Designing a nanobody against a spirochete phosphoglycerate mutase

The target is phosphoglycerate mutase from an unclassified member of the Spirochaetota: MKFYFIRHGESEANALNLLSNYITSPYGLTDTGRGQAENAAEKIRGIAFDGFYTSPLPRAIETSEIIRTINGLPVYRIDRRLAEYGVGELEDKGDSESWARNEALWRDWFTHGQTESRVPGGESLDDIIARIREWLDAVKAEYVDPAANILAVTHGGVMNAALPFILENITGEFSHRYHIRNGSLVVAETSPDGLRCKVWNNEKIE

The starting nanobody, numbered sequentially along its chain, is: DVQLQESGGGLVQAGGSLRLSCAASGSDVRFYTMGWWRQAPGKEREFVARIERSGRTKLADSVKGRFTISIDSAENTLALQMNRLKPEDTAVYYCFAKGFVMYWGQGTQVTVSS

Predicted starting complex, target first:
């Protein structure tokens, strides 16, 4: 089984430097973001997908609709487990102190091993990993064909945070050093030791 | 940083049992995904088992039902209980800890004679 993860294209929240991660976040794609979604569609051209999933956030849905239309794919399924991670009281903030608090949270998770830490009202790393694993387990149970291809449009925060704990050959250092760009592709494949990354940030690994 | 030291390897007859231990120092084992890889002479390293922070485990198909992986938080150690050992289990066994980076032990030899 292969999993094709795409980070949504640049959103208006990205352009405004806002922590806007709520499921109800109103921000759609910029013109650059729409171009990134078109480029993502080109990278996966000709792949037959058995499943197509998207985050409920408008920027992910807009990315998914562009990909679906260009590649002639079936209608995607919306899944809340693919949403961006909640940042609680930092939602819709863009100031340097709010970003510093968010960065400190990531250091707590990856440098200090405090994966249960959260901003008040937000998600912990443990919460993020748990819901992405739940989604993966549900997909593996639904699609019994070992050759199945699964497409999922989701977010940079969730991908950079959860994938080092899900992909056997990806570390937190690797994910930190090579942040997933807007519109970029991560491909993971089942193997004897679990799920292994083959493509990160559009670049072949191994 | 965490430092890992394996112990419990040795010579055992087929059908026998061994318990490998991996002592961690410098950090708490509960911060990591912990596990074992092995390398037989002339072969590439192969996955044996892992245990995640959540307690979720995975074992290689070749060892399922024979091997058990566990953490002792009080001793800050990782264990691999190996039962019904076969000659093909002969290898150097390496402990790992995966966090921000990968940490490896130096390995312990397990030899299973027929």
């Amino acid at each position: 089984m292969k999993f094709y993860f795409i980070r949504h294209g640049e959103s208006e929240a990205n352009a405004l430097n806002l922590l806007s991660n709520y499921i109800t976040s109103p921000y759609g794609l910029t013109d650059t973001g729409r171009g990134q979604a078109e480029n993502a569609a080109e990278k996966i051209r000709g792949i037959a997908f058995d499943g197509f999933y998207t985050s409920p956030l408008p920027r992910a849905i807009e990315t998914s609709e562009i990909i679906r239309t260009i590649n002639g794919l079936p209608v995607y399924r919306i899944d809340r487990r693919l949403a961006e991670y909640g940042v609680g009281e930092l939602e819709d903030k863009g100031d340097s102190e709010s970003w510093a608090r968010n960065e400190a949270l990531w250091r707590d998770w990856f440098t200090h091993g405090q994966t249960e830490s959260r901003v008040p009202g937000g998600e912990s790393l443990d919460d993020i990993i748990a819901r992405i694993r739940e989604w993966l387990d549900a997909v593996k149970a639904e699609y019994v064909d070992p050759a199945a291809n699964i497409l999922a449009v989701t977010h940079g925060g969730v991908m950079n945070a959860a994938l080092p704990f899900i992909l056997e050959n990806i570390t937190g250092e690797f994910s930190h050093r090579y942040h997933i760009r807007n519109g970029s592709l991560v491909v993971a494949e089942t193997s004897p030791d679990g799920l292994r990354c083959k493509v990160w940030n559009n670049e072949k690994i191994e | 940083d965490v430092q890992l030291q394996e112990s419990g390897g040795g010579l055992v007859q087929a059908g026998g049992s061994l318990r490998l231990s991996c002592a961690a120092s410098g950090s708490d084992v509960r911060f990591y995904t912990m596990g074992w890889w092995r390398q037989a002479p002339g072969k590439e390293r192969e996955f044996v088992a892992r245990i995640e922070r959540s307690g979720r485990t995975k074992l290689a198909d070749s060892v399922k039902g024979r091997f058990t992986i566990s953490i002792d938080s009080a001793e800050n150690t990782l264990a691999l209980q190996m039962n019904r050992l076969k000659p093909e289990d002969t290898a150097v066994y390496y402990c790992f800890a995966k966090g921000f980076v990968m940490y490896w032990g130096q390995g312990t030899q397990v030899t299973v004679s027929s």

All structures and binding outcomes here come from computational assessment of predicted interfaces, not from measurement.

What do the CDR3 mutations F100Y and V101Y do to the starting nanobody?

Prediction: The modelled interaction gets stronger, and this variant becomes the reference, the best design so far. Y100 keeps phenylalanine's place against target F110, G172, E173 and H176. Its backbone now hydrogen bonds to target T171, while the bond to G172 passes to binder G99. Y101 rests on target E173, as valine did. The larger side chains may fit this helical surface more closely, but neither mutation can be credited alone.

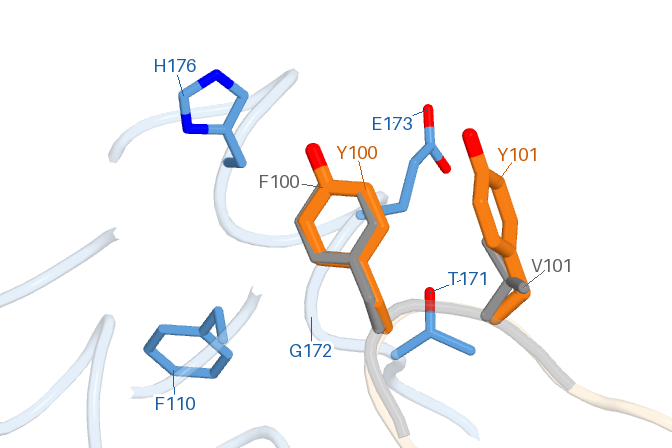
F100Y and V101Y beside target F110, T171, G172, E173 and H176, with old side chains in gray, new ones in orange and target residues in blue. These views use one predicted model apiece and draw its polar contacts as dashes; the discussion ignores those that don't recur across predictions.

What happens with F31D in CDR1 and R53N in CDR2?

Prediction: The pair is strongly deleterious, leaving no reliable model of the complex. In the reference, F31 lies against target G113, and R53 hydrogen bonds to target T115 and touches F165. Shorter polar side chains may be unable to cover this patch, though either mutation could be responsible.

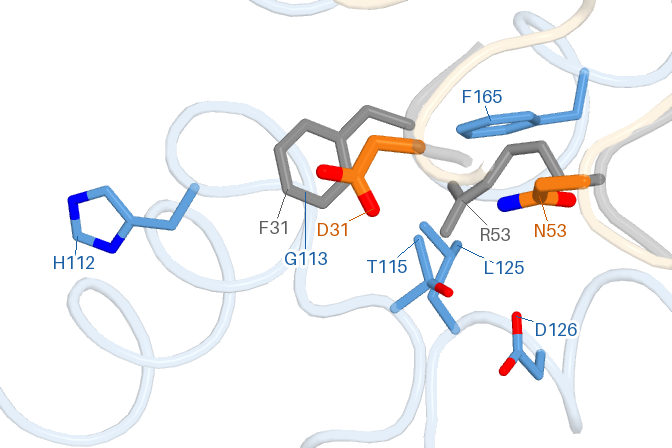
F31D and R53N near target G113, T115, D126 and F165.

How does Y101R fare in CDR3?

Prediction: It is neutral, so Y101 stays. Arginine retains the contact with target E173 and adds a salt bridge to it, while binder Y100 loses touch with target H176. The charge pair may earn little because water competes for both partners.

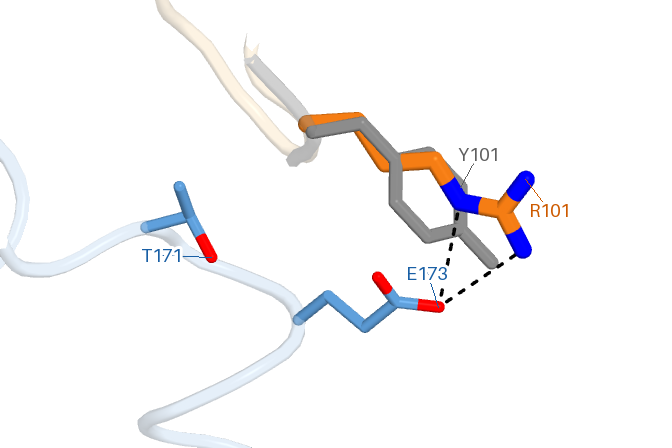
Y101R beside target T171 and E173.

What follows from Y100E and M102W, both in CDR3?

Prediction: The modelled interaction gets much weaker, and no dependable binding pose emerges. Y100 had set its ring against target F110, G172 and E173, whereas M102 only grazed target T171. Glutamate would remove that ring and bring a negative charge close to E173, a plausible cause, although the bulky tryptophan could also interfere.

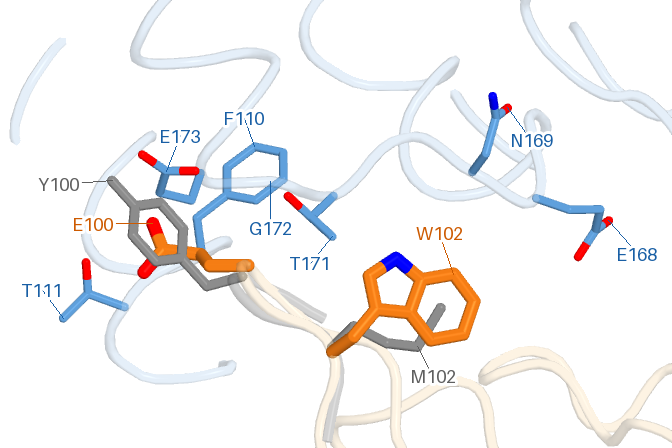
Y100E and M102W, laid onto the earlier design's pose, near target F110, T171, G172 and E173.

What is the effect of Y32W in CDR1 together with K58L in CDR2?

Prediction: The pair is strongly beneficial and gives the new reference. Y32 had no lasting contact, but W32 reaches target F110, P164, F165 and G172, a largely nonpolar helical patch well suited to an indole ring. L58 keeps lysine's contact with target D193 and gives up G194. Binder F47 also gains target P192, while R53 loses its packing on target T115 and F165. The tryptophan looks the likelier source of the gain, though it is not tested alone.

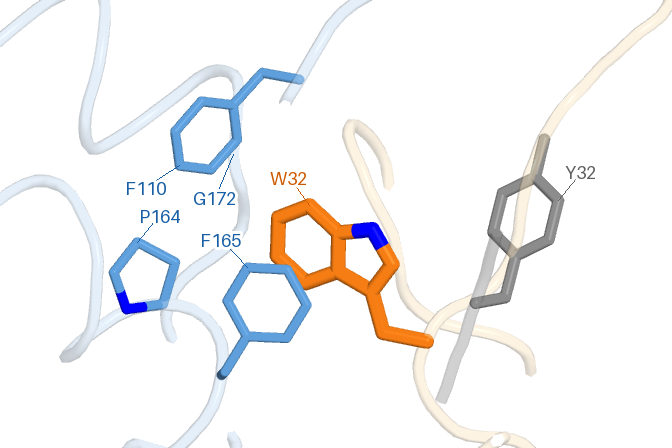
Y32W beside target F110, P164, F165 and G172.

Does L58V in CDR2 alter the picture?

Prediction: The modelled interaction is essentially unchanged, and L58 is kept. The shorter valine leaves target D193 and only brushes P192, and binder R56 loses its salt bridge to target D137. Neither lost contact seems essential.

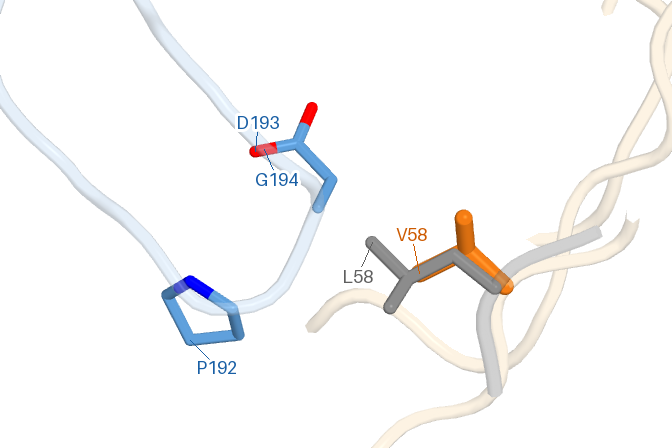
L58V beside target P192, D193 and G194.

What comes of pairing R30S in CDR1 with Y100F in CDR3?

Prediction: The combination is neutral and is not adopted. Serine, like arginine, makes only glancing contact with target G113. F100 sits on target F110, G172 and E173 as tyrosine did, adding H176 and losing the backbone hydrogen bond to T171. With so little changed, a similar result is unsurprising.

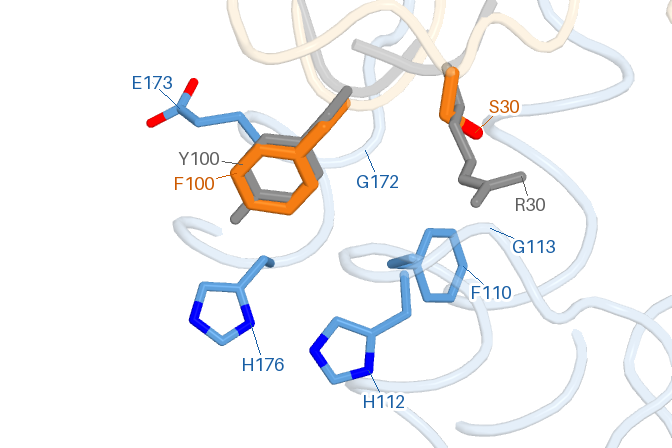
R30S and Y100F near target F110, G113, G172, E173 and H176.

How does the design respond to R50M in CDR2 and G99A in CDR3?

Prediction: Its modelled interaction becomes much weaker. R50 forms a salt bridge with target E168 and a hydrogen bond to the backbone of target D193. Uncharged methionine makes neither and scarcely reaches D193. A99 preserves glycine's backbone bond to target G172, so the loss of arginine between these acidic loops is the more evident explanation, although alanine could also strain CDR3.

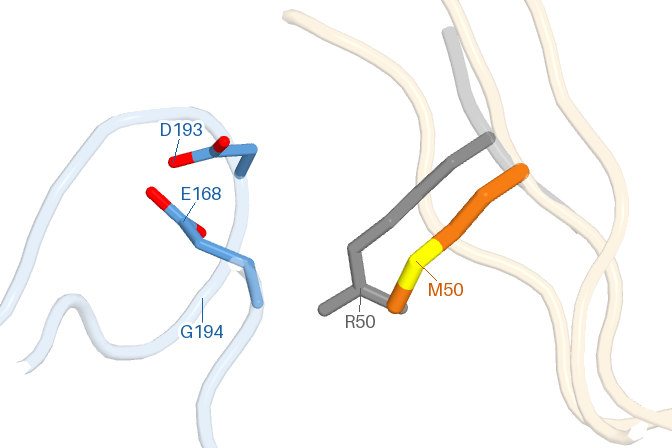
R50M beside target E168, D193 and G194.

What about W32Y in CDR1 combined with Y101F in CDR3?

Prediction: These mutations are strongly deleterious. Y32 fails to hold any of tryptophan's contacts with target F110, P164, F165 and G172, whereas F101 still lies against target E173. Binder Y100 also loses a backbone bond to target G172. The pattern points to position 32, where the smaller ring apparently cannot reach the nonpolar patch.

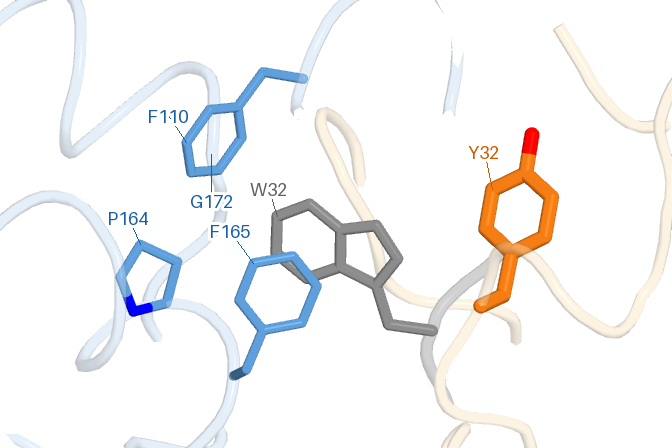
W32Y beside target F110, P164, F165 and G172.

What does R30W do in CDR1?

Prediction: The modelled interaction strengthens, and W30 is carried forward in the reference. Where arginine merely skimmed target G113, tryptophan nestles against target F110, G113, T115 and F165 and hydrogen bonds to the backbone of F110. Binder R53 gains a bond to the G113 backbone, while W32 lets go of target G172. A broad ring with a hydrogen bond donor seems to suit this mix of aromatic side chains and exposed backbone.

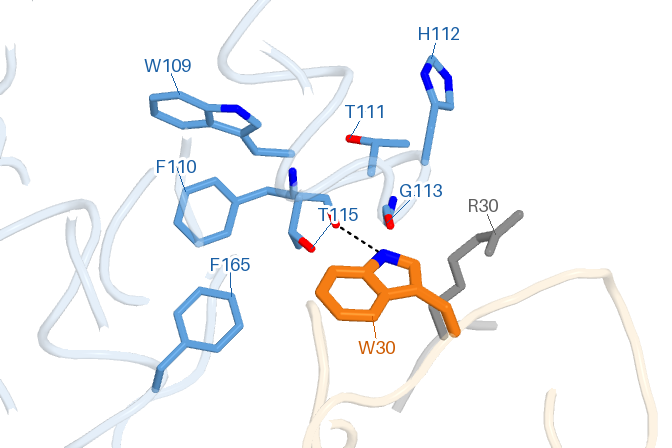
R30W beside target F110, G113, T115 and F165.

What is the result of the CDR1 mutations W30E and W32Y?

Prediction: A much weaker modelled interaction results. Neither new residue holds on to the target, so W30's contacts around target F110 and W32's with P164 and F165 disappear, along with their hydrogen bonds to the target backbone. Binder R53 shifts toward target T115 and D126, which evidently does not make up for the uncovered nonpolar surface.

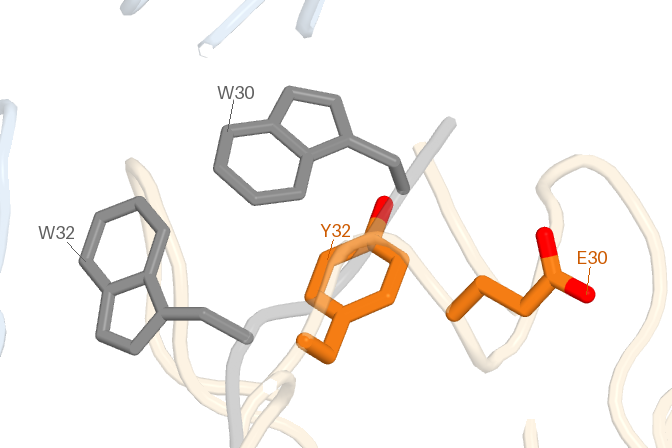
W30E and W32Y, with the old binder laid onto the new pose and no target residue close enough to be drawn.

How does Y100F in CDR3 perform by itself?

Prediction: It is neutral, and the reference keeps Y100. Phenylalanine again covers target F110, G172 and E173, adds H176, and exchanges the backbone bond to T171 for one to G172. The hydroxyl therefore appears dispensable. This hints that V101Y mattered in the first trial, although the contacts do not show why and the surrounding design has since changed.

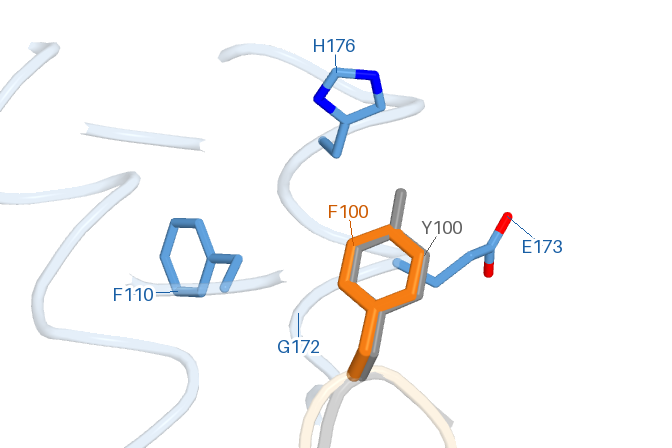
Y100F beside target F110, G172, E173 and H176.

What happens when CDR3 takes G99T and Y100H?

Prediction: The modelled interaction weakens. T99 loses glycine's backbone bond to target G172 and only lightly touches T171 and G172. H100 still hydrogen bonds to target T171 and E173 but no longer reaches F110. A branched residue may disturb the close backbone pairing, and the smaller, more polar ring may cover the site less well; the trial cannot separate these effects.

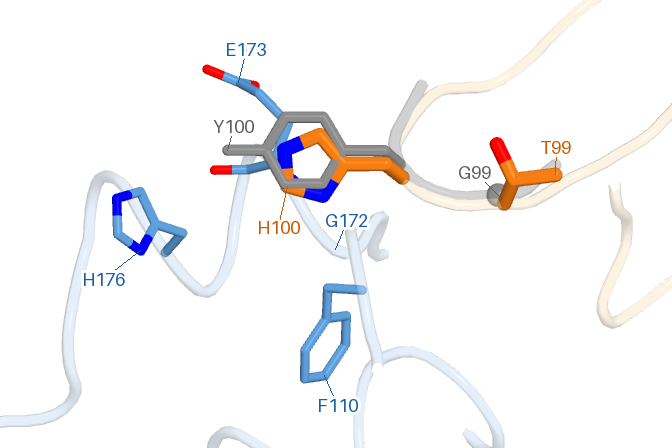
G99T and Y100H near target F110, G172, E173 and H176.

How do W30S and W32Y fare together in CDR1?

Prediction: The pair is strongly deleterious. S30 and Y32 make no stable contact, giving up the tryptophans' hold on target F110, P164 and F165, and binder R53 again turns to target T115 and D126. Since uncharged serine gives the same picture as glutamate, missing ring surface is a likelier cause than charge, though W32Y is common to both variants.

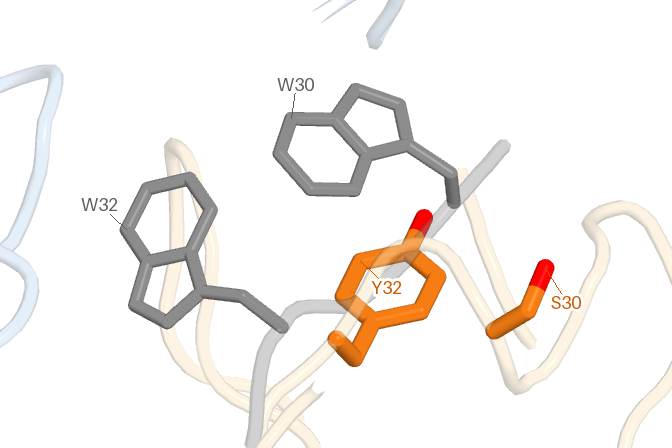
W30S and W32Y, shown with the old binder laid onto the new pose, where no target residue is near enough to be drawn.

What is the effect of E52D in CDR2 with Y101H in CDR3?

Prediction: Together they are neutral, leaving the reference in place. D52 maintains the salt bridge to target R133 and no longer sits close to the like charge of target E168. H101 stays against target E173 and adds a hydrogen bond to it. As with arginine at 101, an extra polar interaction brings no evident reward.

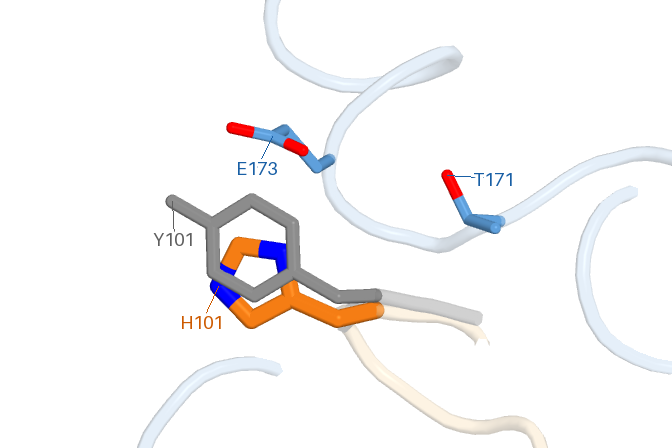
Y101H beside target T171 and E173.

What does R56S do in CDR2?

Prediction: The modelled interaction stays about the same, and R56 is retained. Arginine lies against target R133 despite their shared positive charge, while serine makes no persistent contact. Lost packing and relieved repulsion may cancel, or the position may simply contribute little.

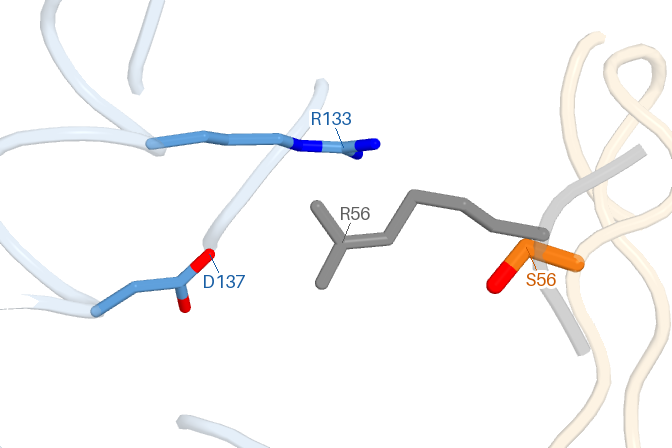
R56S near target R133 and D137.

The best design overall carries R30W, Y32W, K58L, F100Y and V101Y, and its confidently modelled interaction is predicted to be much stronger than the starting nanobody's: DVQLQESGGGLVQAGGSLRLSCAASGSDVWFWTMGWWRQAPGKEREFVARIERSGRTLLADSVKGRFTISIDSAENTLALQMNRLKPEDTAVYYCFAKGYYMYWGQGTQVTVSS

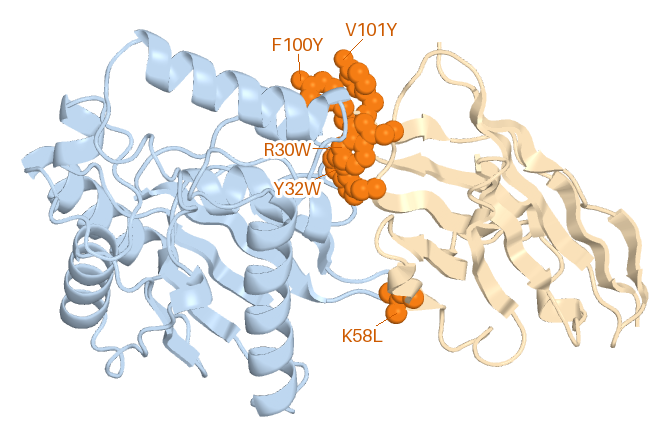
The whole final complex, with the target in pale blue, the binder in pale orange and the side chains that differ from the start as orange spheres.

What does this target want from a binder? The predictions favor large aromatic side chains over the patch formed by target F110, P164 and F165. Tryptophan at binder position 30 helps by itself, and tryptophan at 32 is supported by the large decline in every variant that returns it to tyrosine, always alongside another mutation. In CDR3, they favor tyrosine or phenylalanine at 100 and glycine at 99, with the backbone paired to target G172 and E173. Binder K98 hydrogen bonds to the backbone of target P164, L167 and I170, but is never varied.

On the polar side, the models favor R50 facing target E168 and D193, and accept either acidic residue at 52 opposite target R133. Binder positions 56, 58 and 101 tolerate the alternatives tried on the reference, with no predicted gain from extra polar bonds to target E173. Best avoided, on the evidence of paired mutations, are smaller residues in place of the CDR1 tryptophans, loss of the charge at 50, a side chain at 99, glutamate or histidine at 100, and short polar residues at both 31 and 53.